# A nanobody against a helical surface of a Trichomonas vaginalis protein

A lysine near the C-terminus of the target lies beside the nanobody's CDR3 loop, on a largely helical surface where charged side chains mingle with hydrophobic ones. The target is the bacteriophage T5 Orf172 DNA-binding domain-containing protein from Trichomonas vaginalis. All structures and outcomes here are computed, and none is measured.

Target sequence: MISVAFHGTRAYLIDKSLIPIVLLWIDPVVGYNFITYGSFDTERCSEGLLYIVQKPKDFNTKRYKIGRTYNITQRYDSTVNRVKVVFVNDMRAAETELLEVFEKMYGAPTKGKETFEVDEIDSAIKLFDEVAEKYM

Starting nanobody (VHH): EVQLVESGGGQVETGGSLRLSCQASGSISDITIMAWFRQRPGKEREFVATIFIKDGSTTYGSSVKGRFTISRDNAKSTVYLQMNSLKPEDTAVYYCYAFLKRSTSWGQGTQVTVSS

Backbone model:
């Protein structure tokens, strides 16, 4: 039994199995993180998606964009070619290494920091996969 | 940790051939990609060739495609760069590079000089 106090509410004794439900009611963000990650820490998980995409303005060119996102469909609409998308357990670290390796192989990125001139996209996909595999 | 040692550099006439070797030692089972880079005088280090250990596939920089061939021996500890039809602009220090699960590694470099 754990006592729980609500803002403006009296403390009650409740069964420990109800704590996640009560937390969602008090503060949905805190409750969601406890249920999902087993922690009251509301900092987002490092997990996410690593990607290669090509925007419509770059179709029929050698320009491709790499990056990370929590949600690829929210980040890019259906007009964007999603060349490769994978789940990784540390997307910030994965993106950092991916950018470093791509710069070594393809040279400095173009305007912005994430677009590269890629001679052979099939080899870039393999390189992407080798980097991403380190974070799976 | 992996150590990479290049060899086979030297001087050669235009149109000639050289074969570079890169011997890897240490935790070589962790290597997933081997590559060659070069640094021409006054230029940044640039990509030359890659071999993917998993499937043996290769890629090349546009300036060397058709002239250079990257390969690996059966023991998987040595990677080669066969350089044919050499030109003066191929004069550079050639570096071996390894991509591993936990790190990357560079060799010390070997000089290739192509004379007119």
């Amino acid at each position: 039994m754990i006592s729980v106090a609500f803002h403006g509410t009296r403390a009650y004794l409740i069964d420990k199995s109800l704590i996640p439900i009560v937390l969602l009611w008090i503060d949905p963000v805190v409750g969601y993180n406890f249920i999902t990650y087993g922690s009251f820490d509301t900092e987002r998980c490092s997990e996410g998606l690593l990607y290669i995409v090509q925007k419509p303005k770059d179709f029929n060119t050698k320009r491709y964009k790499i990056g990370r996102t929590y949600n690829i469909t929210q980040r890019y609409d259906s007009t964007v070619n999603r060349v490769k998308v994978v789940f990784v357990n540390d997307m910030r670290a994965a993106e950092t290494e991916l950018l470093e390796v791509f710069e070594k192989m393809y040279g400095a990125p173009t305007k912005g920091k994430e677009t590269f001139e890629v001679d052979e996209i099939d080899s870039a996909i393999k390189l992407f996969d080798e980097v991403a595999e380190k974070y799976m | 940790e992996v150590q990479l040692v290049e060899s086979g550099g030297g001087q050669v006439e235009t149109g000639g051939s050289l074969r570079l070797s890169c011997q890897a030692s240490g935790s070589i089972s962790d290597i997933t990609i081997m590559a060659w880079f070069r640094q021409r005088p006054g230029k940044e280090r640039e990509f030359v060739a890659t071999i993917f250990i998993k499937d043996g596939s290769t890629t090349y920089g546009s300036s060397v495609k058709g002239r250079f061939t990257i390969s690996r021996d059966n023991a998987k500890s040595t990677v080669y760069l066969q350089m044919n039809s050499l030109k003066p602009e191929d004069t550079a220090v050639y570096y071996c590079y390894a991509f591993l699960k936990r790190s990357t590694s560079w060799g010390q470099g070997t000089q290739v000089t192509v004379s007119s």

Numbering runs sequentially along each chain and follows no antibody scheme. Each design is compared with its parent, the best design so far.

## CDR3 and the neighbouring loops

The Y97F/F99L variant is predicted to bind the target worse than the starting design. In the parent, binder Phe99 rests against target Glu97, Glu130, Val131 and Lys134, while binder Tyr97 grazes target Lys104 and Met105. The variant has no reliable pose. Leucine may cover less surface than the ring, but either swap could be responsible.

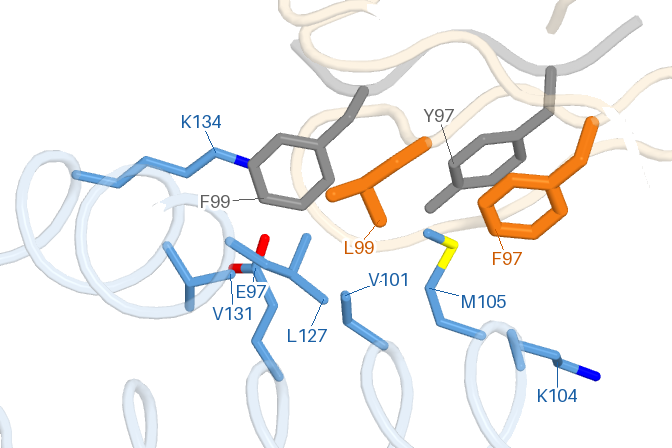
Y97F/F99L near target Glu97, Lys104 and Val131, with old side chains gray, new ones orange and target residues blue. The close-ups each come from a single predicted structure, whose polar contacts are dashed; the text follows the consensus of the predictions, so the two can differ.

For T32I/K101R, the predicted result is a loss of binding relative to the parent. Binder Thr32 in CDR1 originally lies against target Glu130, and binder Lys101 only brushes target Lys134. Both replacements are bulkier, but the variant cannot be placed confidently and the cause remains open.

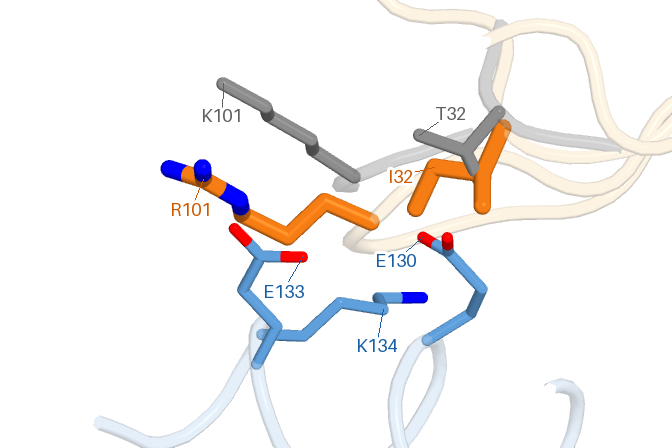
T32I/K101R laid onto the parent's pose, with target Glu130, Glu133 and Lys134.

With Y97G/F99I, modelled binding appears diminished. The swaps remove the rings near target Lys104 and Val131, and no dependable complex emerges. Lost packing is a plausible cause, and glycine may also loosen the base of CDR3.

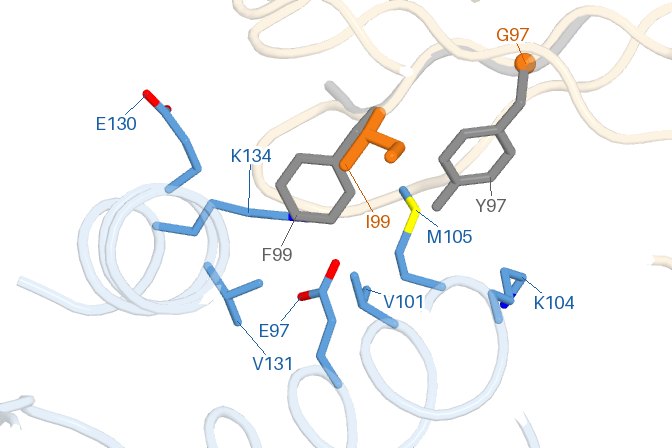
Y97G/F99I laid onto the parent's pose, with target Lys104, Met105 and Val131.

The F52V/R102I variant is expected to bind less well. In the parent, Phe52 of CDR2 sits on target Lys126 and Leu127, whereas binder Arg102 hardly reaches target Lys134. Valine may be too short to replace the ring, although the new pose is uncertain and the swaps are not separated.

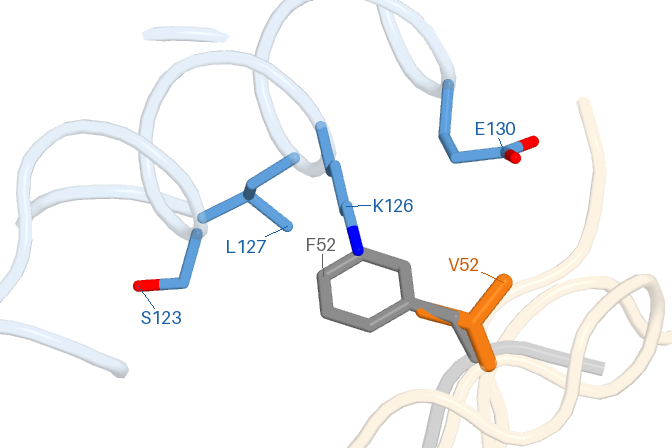
F52V laid onto the parent's pose, with target Lys126 and Leu127.

For F99R alone, the computed result is a loss of binding. Arginine might seem suited to target Glu97 and Glu130, yet the variant finds no convincing pose. Binder Phe99 also touches target Val131 and Lys134, which suggests that this spot prefers a neutral ring to a flexible cation.

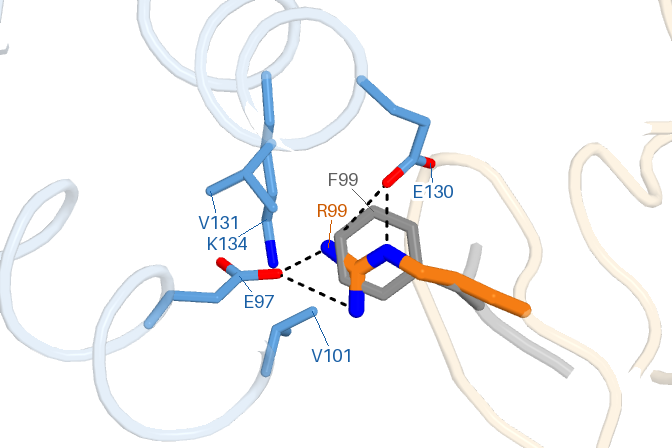
F99R among target Glu97, Glu130, Val131 and Lys134.

## CDR2 and the surface around target Leu127

In the presence of F52W/S103W, predicted binding is reduced. Binder Ser103 makes only glancing contact with target Lys134 in the parent, and neither tryptophan can be positioned reliably. The larger ring may fit poorly where binder Phe52 meets target Lys126 and Leu127, or the added bulk in CDR3 may interfere.

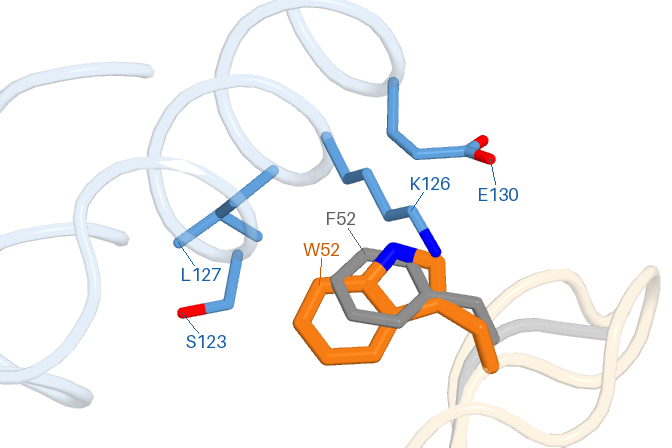
F52W beside target Ser123, Lys126 and Leu127.

The T32L/F52Y variant is predicted to bind more weakly. It enlarges the binder residue against target Glu130 and adds a hydroxyl to the ring on target Leu127. Burying a hydroxyl without a partner can be costly, but with no trustworthy pose this remains conjecture.

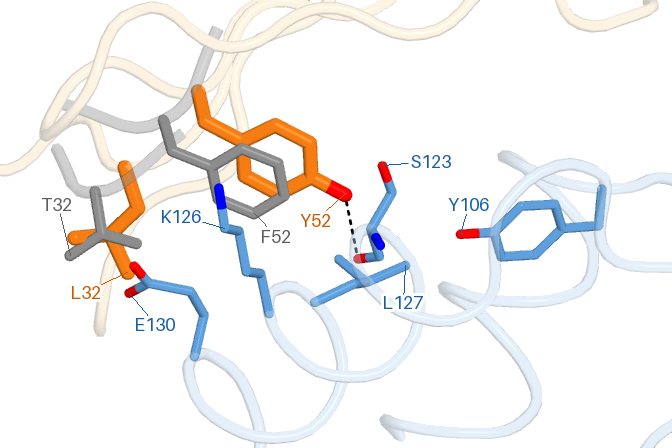
T32L/F52Y with target Tyr106, Lys126, Leu127 and Glu130.

For F52L/K54E, the prediction is weaker binding than the parent's, with no settled pose. Binder Lys54 originally forms a salt bridge with target Glu133, so a glutamate there would be expected to meet repulsion. Removing the binder's Phe52 ring from target Lys126 and Leu127 may also contribute.

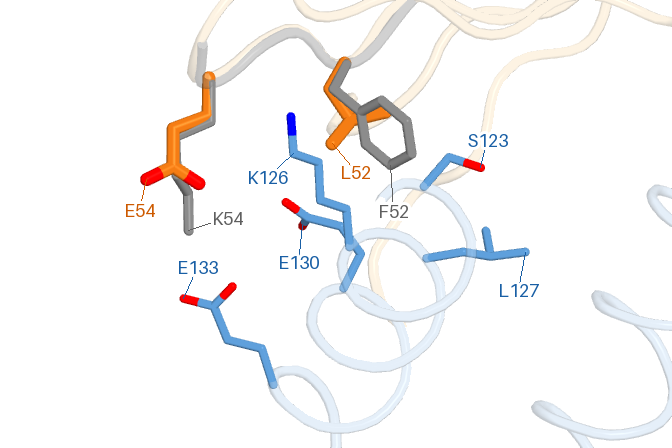
F52L/K54E laid onto the parent's pose, with target Lys126, Leu127 and Glu133.

## CDR3 between target Lys104 and Lys134

With F99V/K101Q, computed binding appears diminished. Valine offers less surface than binder Phe99 presents to target Val131 and its neighbours, while glutamine replaces a lysine that scarcely meets target Lys134. Reduced packing is a reasonable inference, though the variant's contacts are unresolved.

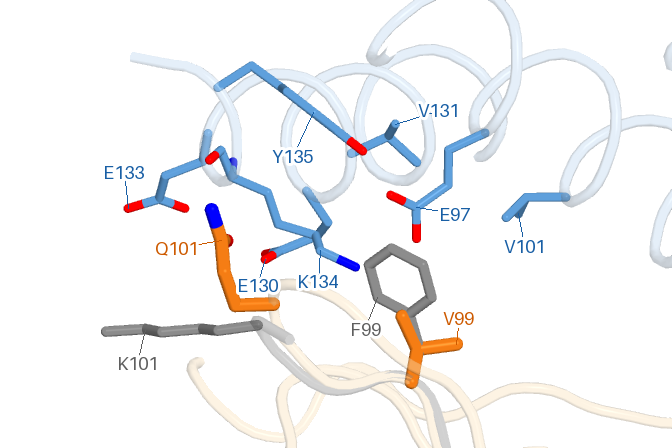
F99V/K101Q laid onto the parent's pose, with target Val101, Val131 and Lys134.

The R102E/T104E variant is predicted to bind better, and it becomes the parent. Binder Thr104 has no stable target contact, but the glutamate replacing it forms a salt bridge with target Lys104. Binder Glu102, like the arginine before it, only skims target Lys134. A more acidic loop plausibly complements these lysines, although neither swap is tested alone.

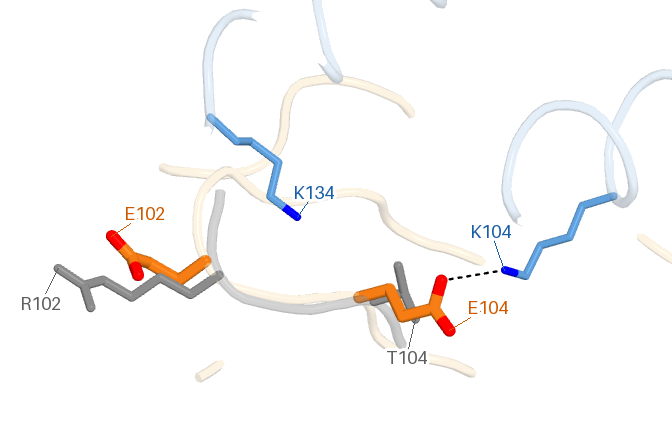
R102E/T104E with target Lys104 and Lys134.

## The contacts of binder positions 52 and 99

For F52M, the predicted result is a large loss relative to the new parent. Binder Phe52 here covers target Ser123, Lys126 and Leu127, and the methionine variant lacks a credible pose. This single swap suggests that hydrophobicity is insufficient and that the phenyl ring's flat, rigid shape matters.

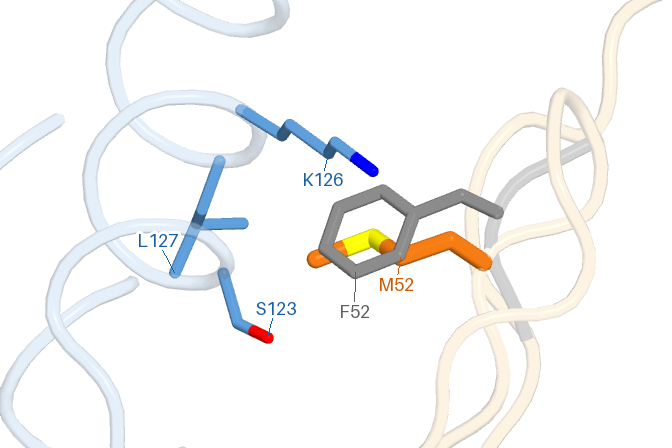
F52M beside target Ser123, Lys126 and Leu127.

In the presence of I28T/F99Y, modelled binding appears greatly enhanced, and both swaps are carried forward. Binder Tyr99 keeps the phenylalanine's packing against target Glu97, Val101, Glu130, Val131 and Lys134, and adds hydrogen bonds to Glu97 and Lys134. The backbone of binder Lys101 also gains a hydrogen bond to target Lys134. Binder position 28 makes no lasting contact before or after, so the new hydroxyl offers a likely explanation, though its effect is not isolated.

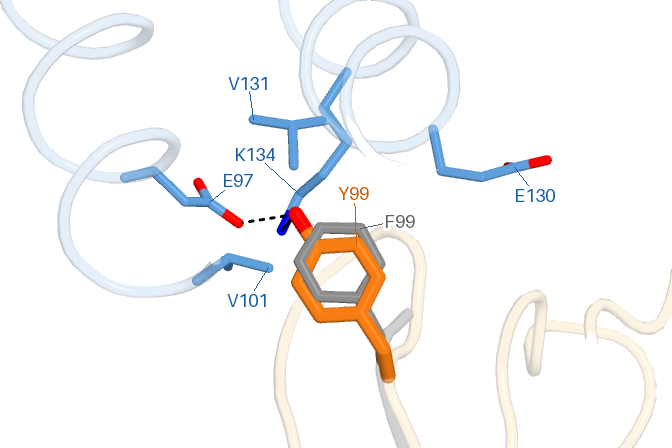
F99Y among target Glu97, Val101, Val131 and Lys134.

The Y99T/L100A variant is expected to bind far worse, and its placement is uncertain. Threonine retains a hydroxyl but is probably too short to reproduce the tyrosine's packing and hydrogen bonds. In the parent, binder Leu100 hydrogen-bonds to target Lys134 through its backbone, so alanine could act indirectly through loop shape.

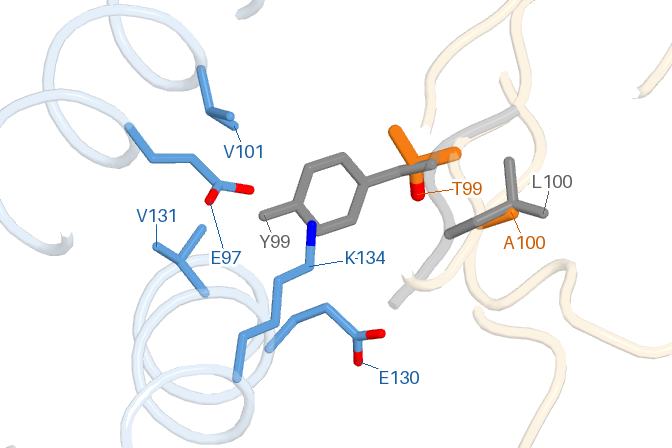
Y99T/L100A with target Glu97, Val131 and Lys134.

For Y99F/K101W, the computed result is a large loss of binding. Binder Phe99 keeps most of the packing but loses contact with target Glu130 and the hydrogen bonds to target Glu97 and Lys134. Binder Trp101 preserves the backbone hydrogen bond and adds packing against target Glu133 and Lys134. The loss is consistent with an important role for the hydroxyl, although tryptophan may carry its own cost.

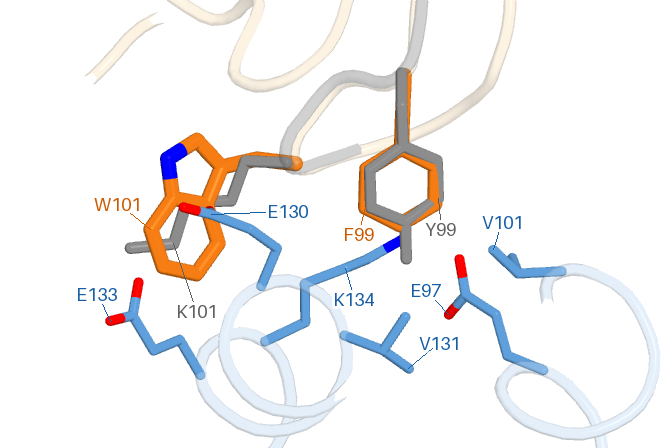
Y99F/K101W with target Glu97, Glu133 and Lys134.

## CDR2 and the charges around target Lys126

With K54V/D55E, predicted binding is sharply diminished. Valine gives up the salt bridges from binder Lys54 to target Glu130 and Glu133. Binder Glu55 keeps the aspartate's bridge to target Lys126 and also leans against it. Elsewhere, binder Thr59 loses its packing with target Ser123, and binder Lys65 its bridge to target Glu120, suggesting that this flank shifts.

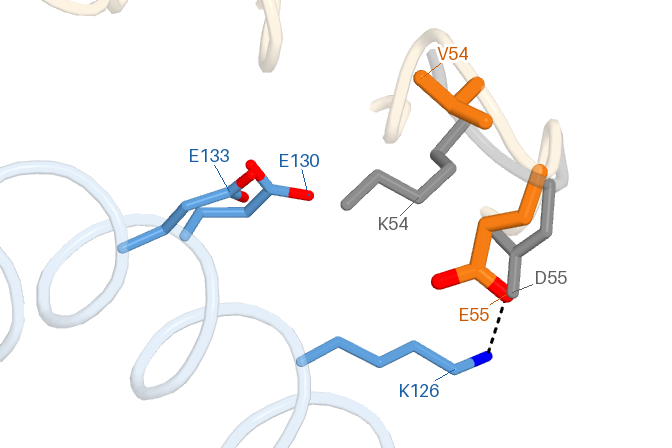
K54V/D55E with target Lys126, Glu130 and Glu133.

The D55W/Y97D variant is expected to bind far worse, and no reliable complex is obtained. Tryptophan cannot replace the salt bridge from binder Asp55 to target Lys126. Aspartate, despite its complementary charge, lacks the ring that binder Tyr97 now lays against target Lys104. Either loss could matter.

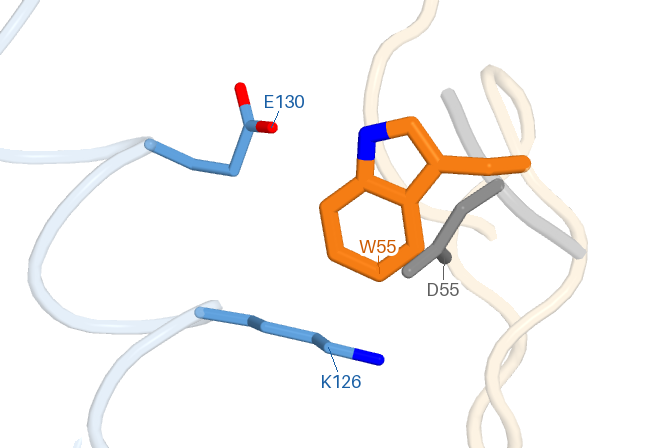
D55W laid onto the parent's pose, with target Lys126 and Glu130.

## The CDR3 loop and its base

For S103G, the prediction is a gain in binding over the parent, and the swap is kept. Serine and glycine alike make marginal contact with target Lys134, and binder Lys101 loses its backbone hydrogen bond to that residue. The contacts do not explain the gain; glycine may allow a more relaxed loop conformation.

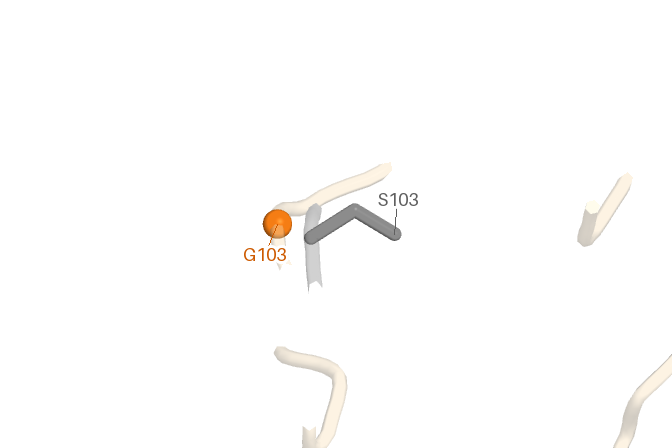
S103G, with no target residue close enough to be drawn.

In the presence of Y97D/Y99H, modelled binding appears greatly diminished, and the pose is unresolved. The swaps remove binder Tyr97 from target Lys104 and shorten the ring at binder position 99. Histidine may be unable to span target Glu97 and Lys134 as tyrosine does, but the two effects cannot be separated.

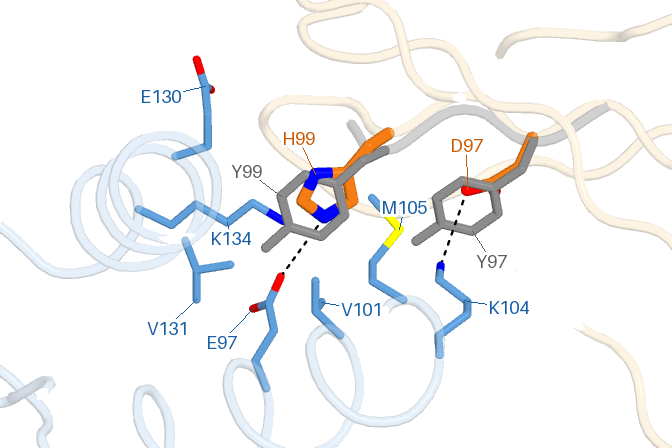
Y97D/Y99H with target Glu97, Lys104 and Lys134.

## The interface as a whole

The best design overall is I28T/F99Y/R102E/S103G/T104E. It has a confidently modelled interface and is predicted to bind far better than the starting nanobody.

Final sequence: EVQLVESGGGQVETGGSLRLSCQASGSTSDITIMAWFRQRPGKEREFVATIFIKDGSTTYGSSVKGRFTISRDNAKSTVYLQMNSLKPEDTAVYYCYAYLKEGESWGQGTQVTVSS

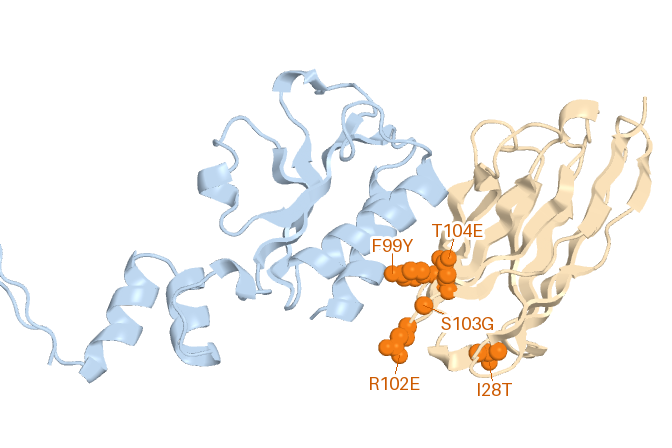
The final complex, with the target pale blue, the binder pale orange and side chains that differ from the start as orange spheres.

The predictions favor aromatic packing bordered by matched charges. At binder position 99 they favor tyrosine, whose ring covers target Val101 and Val131 while it hydrogen-bonds to target Glu97 and Lys134. At binder position 52 they favor phenylalanine against target Ser123, Lys126 and Leu127. Binder Tyr97 is worth retaining against target Lys104, though it is never changed alone. The binder's framework residues Phe37, Phe47 and Trp106 cover the patch formed by target Lys104 and Met105, but remain untested.

Around these rings, the favored binder offers Lys54 to target Glu130 and Glu133, Asp55 to target Lys126, and Glu104 to target Lys104. Glycine is preferred to serine at binder position 103. The predictions argue against aliphatic or charged replacements for the ring at 99. They also disfavor designs that shrink or enlarge binder Phe52 or remove the positive charge of binder Lys54, although much of that evidence comes from paired swaps.